# An antibody Fv against an Actinomycetes helix-turn-helix protein

An arginine projects from an alanine-rich helix of the target, a helix-turn-helix domain-containing protein from Actinomycetes. The site around it also includes tyrosines and a basic, glycine-rich loop.

Target sequence: MKTRGAERAQERAVLKAAYESGASIRALAAAHGHSYGYVHDALTETGTQLRGRGGPNNRNPVPPSQG

Starting Fv: VH: EVQLVQSGAEVKKPGSSVKVSCKASGGTFRNYDISWVRQAPGQGLEWMGVIFVREGKTNYAQKFQGRVTITADESTSTAYMELSSLRSEDTAVYYCARGKPNSDEGGALLYWGQGTLVTVSS VL: NFMLTQPHSVSESPGKTVTISCTRSSGSIIKRDVQWYQQRPGSAPTTVIYDNNKRPSGVPDRFSGSIDSSSNSASLTISGLKTEDEADYYCQSTDSDTYNDVFGGGTKLTVL

Predicted structure:
């Protein structure tokens, strides 16, 4: 039988795996019925390396301004 | 290079439906969210909804809830927007747009289709 | 949801600087990034600023974006105005809870 803590941990593992596969935080929030902040915190609190606005997997060119 | 090419202009009667396509090239299709934005003549931009292709999930503006359906076909890299029960005030240019690949926030629309004029008249 | 309010129109002479404001009605402007789009007559919009202050490749550095938390607003600043800058400009941001995008009403820039 799963406890509330086990269910939360399982959901966060799902969020982490989906994020690491390329999903945006916004997309995960929509897909799982959570706020952006909830998903962001779930990822950071599980040690997930966040991509930021255009993290390591971003293929867009670097803008002229680094600002 | 990311490009979005939309289907051609349409003339529709009130009460009918329209389905506009948006073919994407460049990048991996499922890594991009596809938004639909319309613009009535002389008016501003109006957000209609988004599909999160990877998740297969959609969000719609409340104004269009129940009339709009946004879908995507990964095999053809094509998104679709269908608007039903058309009225004259639905006459507008309909745009598709995509954000940055793998963006955490997902809200920026960097790539825009050329637009599709839908005219609703009797 | 929230609203983004822009002036209806602004005008300025070639070579001068203009600032277009975008004020968020509820929720803090700093919590969600602001984008700016340019639309010339008869054309699709193009992105001139994303993520508050970044320019896509090909957008001249005379376009800049900023955020002011005290007034809960974003600004698009265009320096060295050129006649080709004459266009409609829209800001956009996202609702934290509904995940919906919201556009400002748009600002017509006239370069006289």
């Amino acid at each position: 039988m799963k406890t509330r803590g086990a269910e939360r941990a399982q959901e966060r593992a799902v969020l982490k795996a989906a994020y690491e596969s390329g999903a945006s935080i916004r997309a995960l929030a929509a897909a799982h019925g959570h706020s952006y902040g909830y998903v962001h915190d779930a990822l950071t609190e599980t040690g997930t390396q966040l991509r930021g606005r255009g993290g390591p997997n971003n293929r867009n060119p670097v803008p002229p301004s680094q600002g | 290079e990311v490009q979005l090419v939309q289907s051609g202009a349409e003339v529709k009667k009130p009460g009918s439906s329209v389905k506009v396509s948006c073919k994407a090239s460049g990048g991996t299709f499922r890594n991009y969210d596809i938004s639909w934005v319309r613009q009535a003549p002389g008016q501003g931009l109006e957000w209609m909804g988004v599909i999160f292709v990877r998740e297969g999930k959609t969000n719609y503006a409340q104004k269009f809830q129940g009339r709009v359906t946004i879908t995507a076909d990964e095999s053809t890299s094509t998104a679709y927007m269908e608007l039903s029960s058309l009225r004259s005030e639905d006459t507008a240019v309909y745009y598709c747009a995509r954000g940055k690949p793998n963006s955490d926030e997902g809200g920026a629309l960097l790539y825009w289709g050329q637009g599709t004029l839908v005219t609703v008249s009797s | 949801n929230f609203m983004l309010t822009q002036p209806h129109s602004v005008s300025e002479s070639p070579g001068k600087t203009v600032t277009i404001s975008c004020t968020r009605s509820s929720g803090s402007i700093i919590k969600r990034d602001v984008q700016w789009y340019q639309q010339r007559p008869g054309s699709a919009p193009t992105t001139v600023i994303y993520d508050n202050n970044k320019r896509p490749s090909g957008v001249p550095d005379r376009f800049s974006g900023s955020i002011d938390s005290s007034s809960n607003s974003a600004s698009l600043t265009i320096s060295g105005l050129k006649t080709e800058d004459e266009a409609d400009y829209y800001c956009q941001s996202t609702d934290s809870d509904t995940y919906n995008d919201v556009f400002g009403g748009g600002t017509k820039l006239t370069v006289l």

Binder residues carry H: for the heavy chain or L: for the light chain, and target residues have no prefix. Numbering runs sequentially along each chain and follows no antibody scheme. All structures and binding outcomes here are computed predictions, not measurements. Each variant is built on and compared with the baseline, the best design so far.

## The heavy-chain loops and CDR-L1

Variant 1 combines H:p.Arg54Lys in CDR-H2 with L:p.Asp33Tyr in CDR-L1. The starting design has no reliable pose, so neither original residue has known contacts. Were the binder to take on both edits, the predicted result would be weaker binding. The variant cannot be placed reliably either, leaving the loss unexplained.

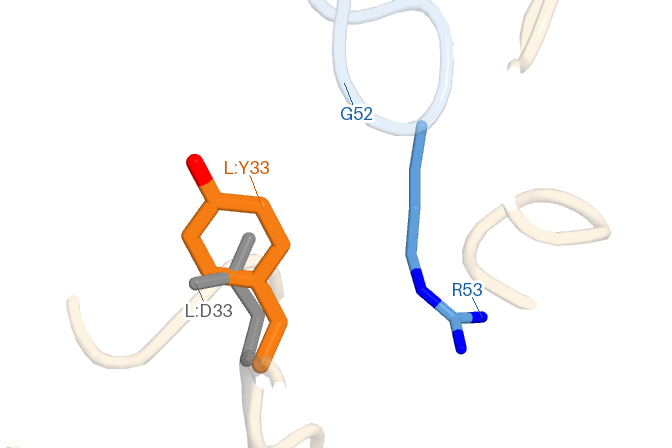
L:p.Asp33Tyr near Gly52 and Arg53, with the old binder overlaid on the new pose, the old side chain gray, the new one orange and target residues blue. These views use one predicted model apiece and draw its polar contacts as dashes; some don't hold up in repeat predictions, and the text doesn't count them.

Variant 2 makes H:p.Gly99Glu in CDR-H3, where the glycine's contacts are likewise unknown. Against the baseline, the edit is predicted to give a better binder. H:Glu99 forms a salt bridge with the helical Arg26, probably supplying an anchor that glycine cannot. The edit is carried forward.

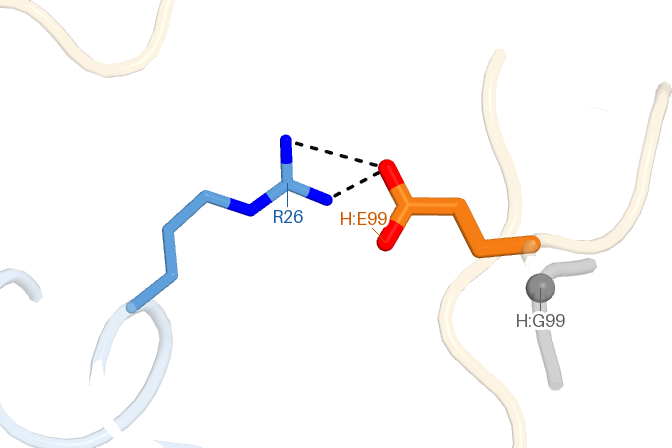
H:p.Gly99Glu with the target's Arg26.

Variant 3 makes L:p.Arg32Ser, replacing an arginine that only grazes Tyr36. This CDR-L1 edit weakens predicted binding. No dependable pose emerges, and so faint a contact does little to explain the loss.

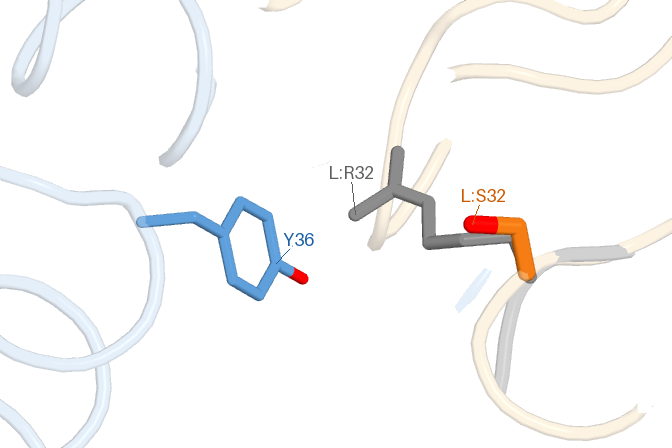
L:p.Arg32Ser beside Tyr36, overlaid on the earlier pose.

Variant 4 makes H:p.Lys100Ser at a CDR-H3 lysine with no persistent target contact. When the edit is modelled, the complex is strongly destabilized. The binder's placement becomes uncertain; the lysine may support the loop's shape, but the contacts offer no explanation.

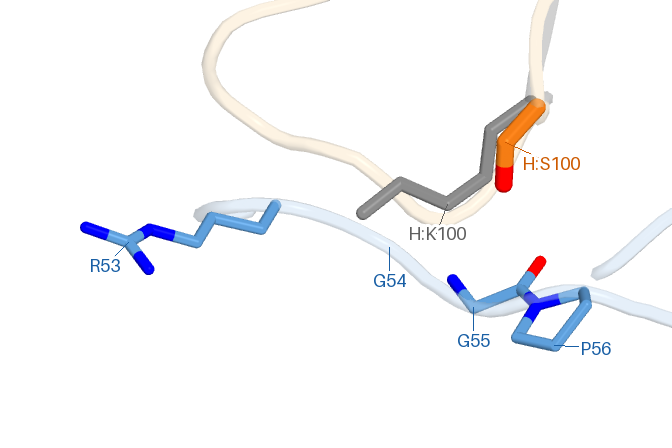
H:p.Lys100Ser with the target loop from Arg53 to Pro56, overlaid on the earlier pose.

Variant 5 pairs H:p.Asp33Phe in CDR-H1 with H:p.Glu105Asp in CDR-H3. H:Asp33 brushes Ser24, while H:Glu105 rests against Tyr36. Adopting both would bring a large loss of predicted binding. The pose is unresolved, and either the bulky ring or the shortened acid could be responsible.

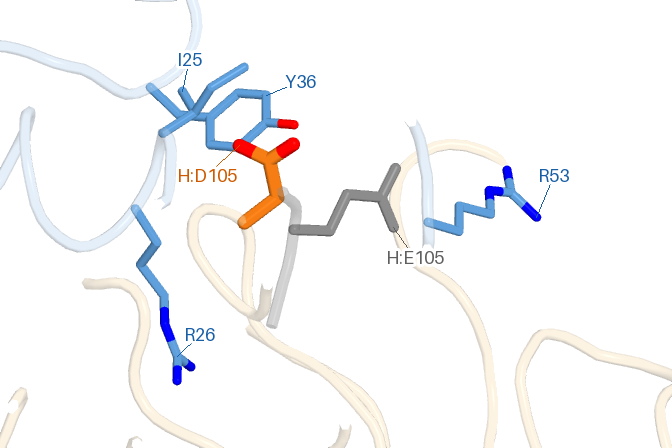
H:p.Glu105Asp among Ile25, Arg26, Tyr36 and Arg53, overlaid on the earlier pose.

Variant 6 joins H:p.Lys100Asn to L:p.Asp33Tyr. The lysine has no lasting target partner, whereas the aspartate lies against Arg53 and forms a salt bridge with it. Compared with the baseline, this is predicted to be a poorer binder. It has no settled pose. Removing the charge opposite Arg53 is a plausible cost, though the tyrosine is never tested alone.

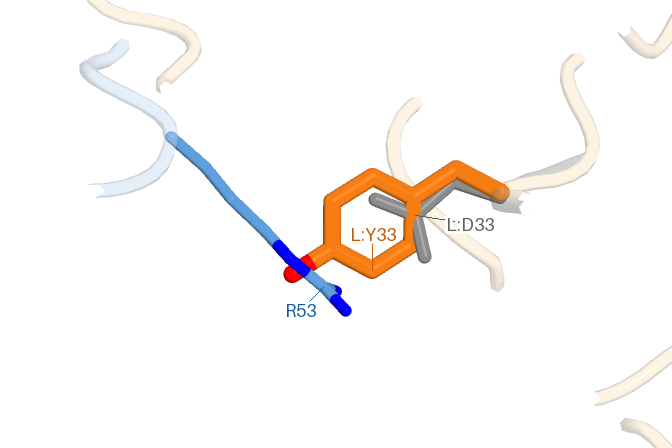
L:p.Asp33Tyr beside Arg53, overlaid on the earlier pose.

Variant 7 combines H:p.Gly107Val, at a glycine just touching Arg26, with L:p.Tyr50Leu, at a tyrosine without consistent target contact. These edits, in CDR-H3 and the light framework respectively, sharply weaken predicted binding. No pose can be trusted. Valine might restrict the loop, or leucine might remove its support, but the effects cannot be separated.

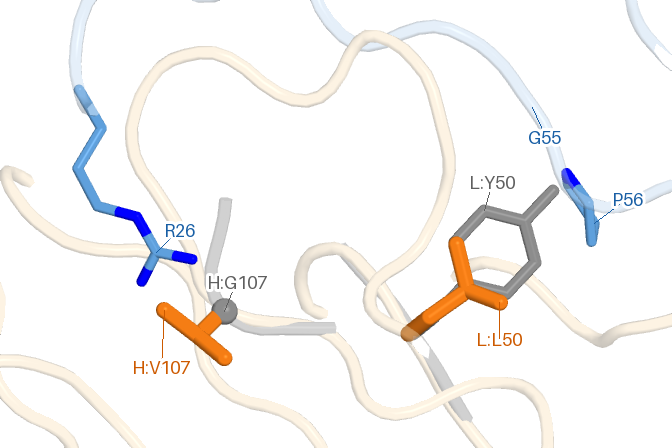
H:p.Gly107Val and L:p.Tyr50Leu with Arg26, Gly55 and Pro56, overlaid on the earlier pose.

## Around Arg26, Tyr36 and Arg53

Variant 8 makes L:p.Tyr99Leu in CDR-L3. The tyrosine lies against Arg26, Ala29, Ser35 and Tyr36, and hydrogen-bonds to the His34 backbone. With leucine modelled, the complex is greatly stabilized. L:Leu99 contacts Arg26, Ala29, Ala30 and Tyr36, and its backbone hydrogen-bonds to Arg26.

The pose shifts: L:Asp51 meets Gly54 and L:Ser96 forms a backbone-to-backbone hydrogen bond with Tyr36, while H:Asp104 loses its packing against Tyr19. The smaller nonpolar side chain probably lets the loop seat better on the helix. This edit joins H:p.Gly99Glu in the baseline.

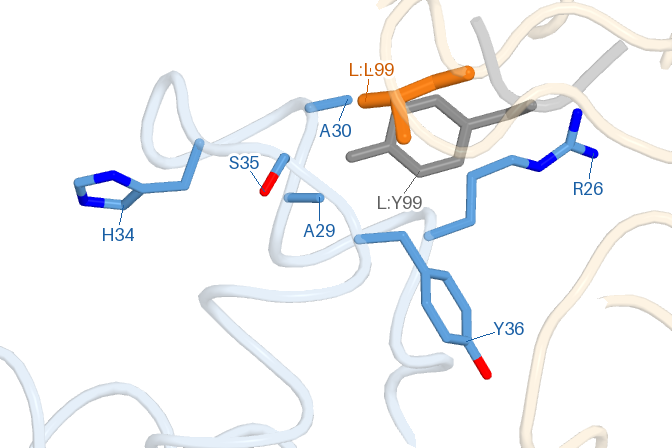
L:p.Tyr99Leu among Arg26, Ala29, Ala30, His34, Ser35 and Tyr36.

Variant 9 makes H:p.Glu105Ser. The glutamate now contacts Tyr36 and Arg53, forms a salt bridge with the latter, and bonds backbone to backbone with Arg26. Were the binder to take on serine, binding would be expected to fall. Serine keeps the backbone bond and the Tyr36 contact but loses Arg53. In the shifted pose, H:Arg54 bonds to the Ser21 backbone and L:Asp51 leaves Gly54. Glutamate's charge and reach probably both matter, which would also fit variant 5.

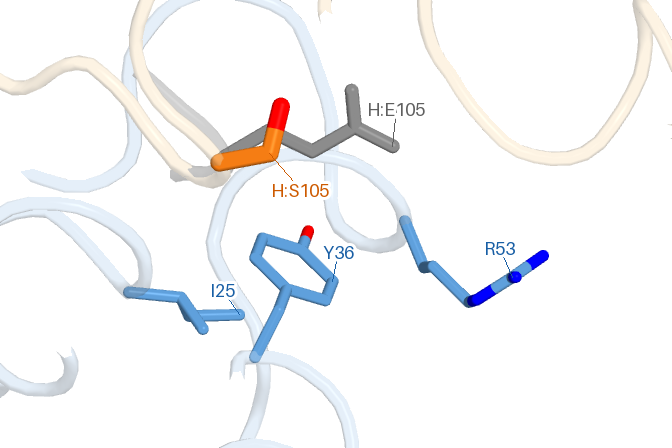
H:p.Glu105Ser with Ile25, Tyr36 and Arg53.

Variant 10 repeats L:p.Arg32Ser on the current baseline, where the arginine lies against Tyr36 and hydrogen-bonds to it. Against this baseline, predicted binding is about unchanged. The serine only skims Arg53. The L:Lys31 backbone gains a bond to Arg53, L:Thr94 meets Arg26 and L:Ser96 leans on Tyr36, while H:Arg54 loses Gly22 and H:Glu105 loses its salt bridge. These exchanges may balance here in a way the baseline of variant 3 does not allow. The arginine stays.

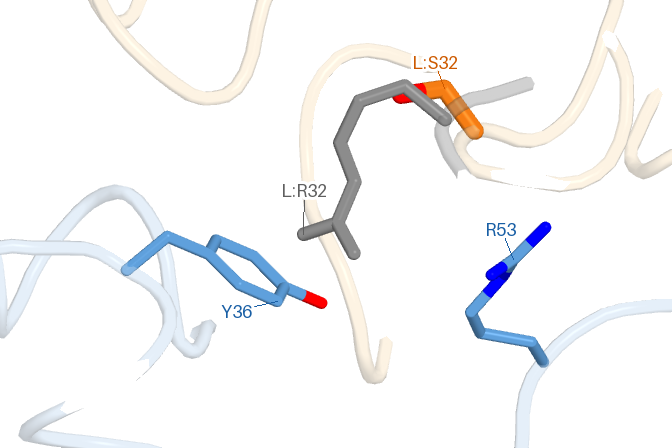
L:p.Arg32Ser with Tyr36 and Arg53.

Variant 11 makes L:p.Asn52Gln, lengthening a side chain in marginal contact with Arg53. This CDR-L2 edit weakens computed binding. Glutamine only brushes Arg53 and Gly54, and H:Glu105 loses its packing against Arg53. The extra length may disturb how that arginine sits between the chains.

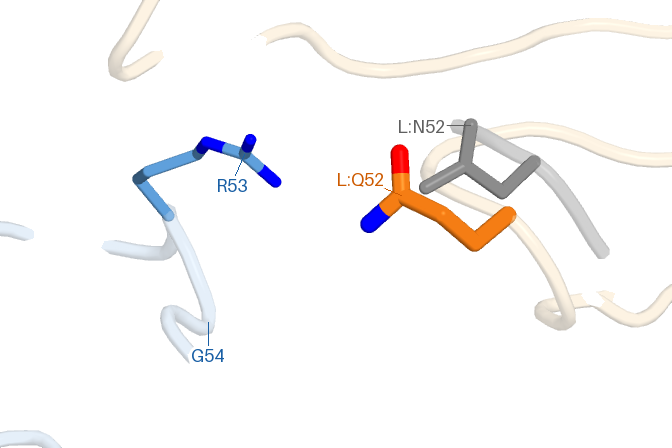
L:p.Asn52Gln beside Arg53 and Gly54.

Variant 12 makes L:p.Thr94Asp in CDR-L3, where threonine lightly touches Arg26. When aspartate is modelled, the complex is markedly destabilized. The acid still only grazes Arg26 and forms no salt bridge. As the pose shifts, H:Arg54 trades its Gly22 bond for contacts with Ser21 and Ala23, and H:Lys100 bonds to the Arg53 backbone. Backbone bonds from H:Ser103 to Arg51 and from H:Glu105 to Arg26 disappear. An unpaired charge may be pushing CDR-H3 out of register.

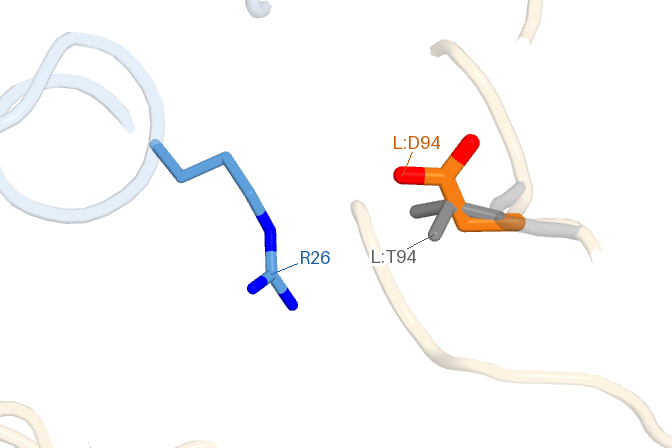
L:p.Thr94Asp near Arg26, with the old binder overlaid on the new pose.

## The alanine face and the loop edge

Variant 13 combines H:p.Glu55Phe and H:p.Lys57Val in CDR-H2. The glutamate rests on Ala27 and Ala31, and the lysine on Ala31. Taking on both edits would improve predicted binding. H:Phe55 covers Ala23, Ala27, Leu28 and Ala31, while H:Val57 meets Ala30 and Ala31. The pose shifts, giving up the contacts of H:Arg54 with Gly22 and the backbone bond of L:Ser96 with Tyr36. Nonpolar side chains probably suit this methyl-rich face better than charged ones, though neither edit can be credited alone. Both enter the baseline.

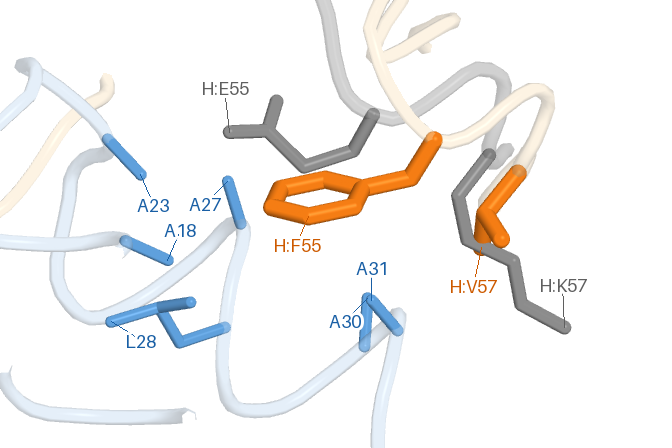
H:p.Glu55Phe and H:p.Lys57Val with Ala18, Ala23, Ala27, Leu28, Ala30 and Ala31.

Variant 14 pairs H:p.Val57Asn with H:p.Gly106Lys in CDR-H3. The valine sits on Ala30 and Ala31, and the glycine skims Ser24 and Arg26. Against the baseline, the pair is predicted to give a much poorer binder. Asparagine scarcely reaches the alanines, and lysine lies on Tyr36. The binder shifts, with H:Asn31 meeting Gly22, H:Asp33 bonding to Ser24 and H:Arg54 to Ser21, while CDR-H3 loses its backbone bonds to Ile25, Arg26 and Arg51. Polarity on the alanine face, bulk in the loop, or both may be responsible.

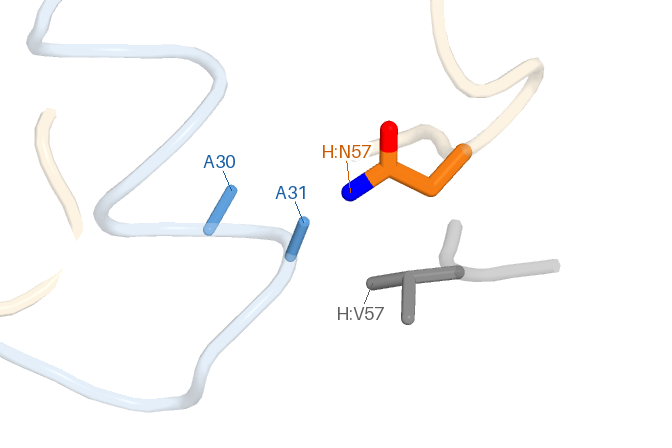
H:p.Val57Asn beside Ala30 and Ala31.

Variant 15 makes L:p.Ile30Gly at a residue whose backbone hydrogen-bonds to Arg53. This CDR-L1 edit leaves predicted binding essentially as is. Glycine keeps the bond, suggesting that the side chain contributes little. The baseline retains isoleucine.

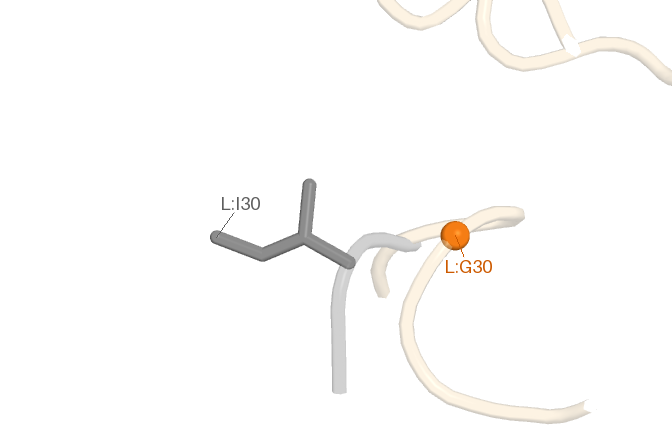
L:p.Ile30Gly, with no target residue near enough to draw.

## The whole interface

The best design is variant 13, carrying H:p.Glu55Phe, H:p.Lys57Val, H:p.Gly99Glu and L:p.Tyr99Leu. It has a confidently modelled interface and is predicted to bind far better than the start.

Final Fv: VH: EVQLVQSGAEVKKPGSSVKVSCKASGGTFRNYDISWVRQAPGQGLEWMGVIFVRFGVTNYAQKFQGRVTITADESTSTAYMELSSLRSEDTAVYYCAREKPNSDEGGALLYWGQGTLVTVSS VL: NFMLTQPHSVSESPGKTVTISCTRSSGSIIKRDVQWYQQRPGSAPTTVIYDNNKRPSGVPDRFSGSIDSSSNSASLTISGLKTEDEADYYCQSTDSDTLNDVFGGGTKLTVL

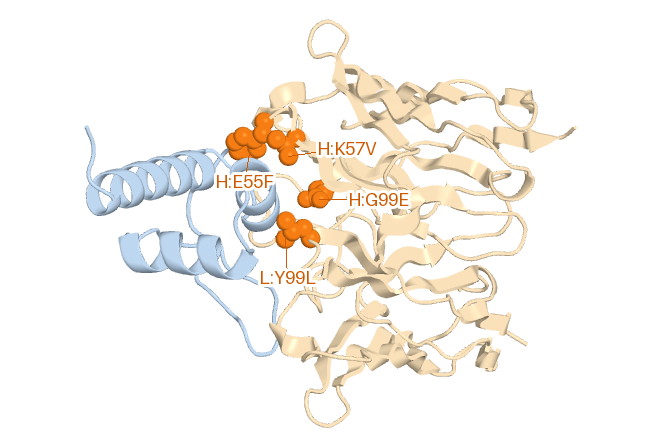
The final complex, with the target pale blue, the binder pale orange and side chains that differ from the start as orange spheres.

The predictions favor well-placed acids opposite the target's arginines: H:Glu99 and L:Asp101 for Arg26, and H:Glu105 and L:Asp33 for Arg53. Along the alanine-rich helix they favor nonpolar cover from H:Phe52, H:Phe55 and H:Val57, with L:Leu99 preferred to tyrosine. They also favor preserving the CDR-H3 backbone from H:Asn102 to H:Glu105, which bonds to Arg51, Ile25 and Arg26.

They disfavor an extra acid in place of L:Thr94, a longer amide at L:Asn52, a shorter side chain at H:Glu105, and replacement of H:Lys100 despite its lack of steady contact. Enlarging H:Gly106 or H:Gly107, or making H:Val57 polar, also looks best avoided, although that evidence comes only from paired edits.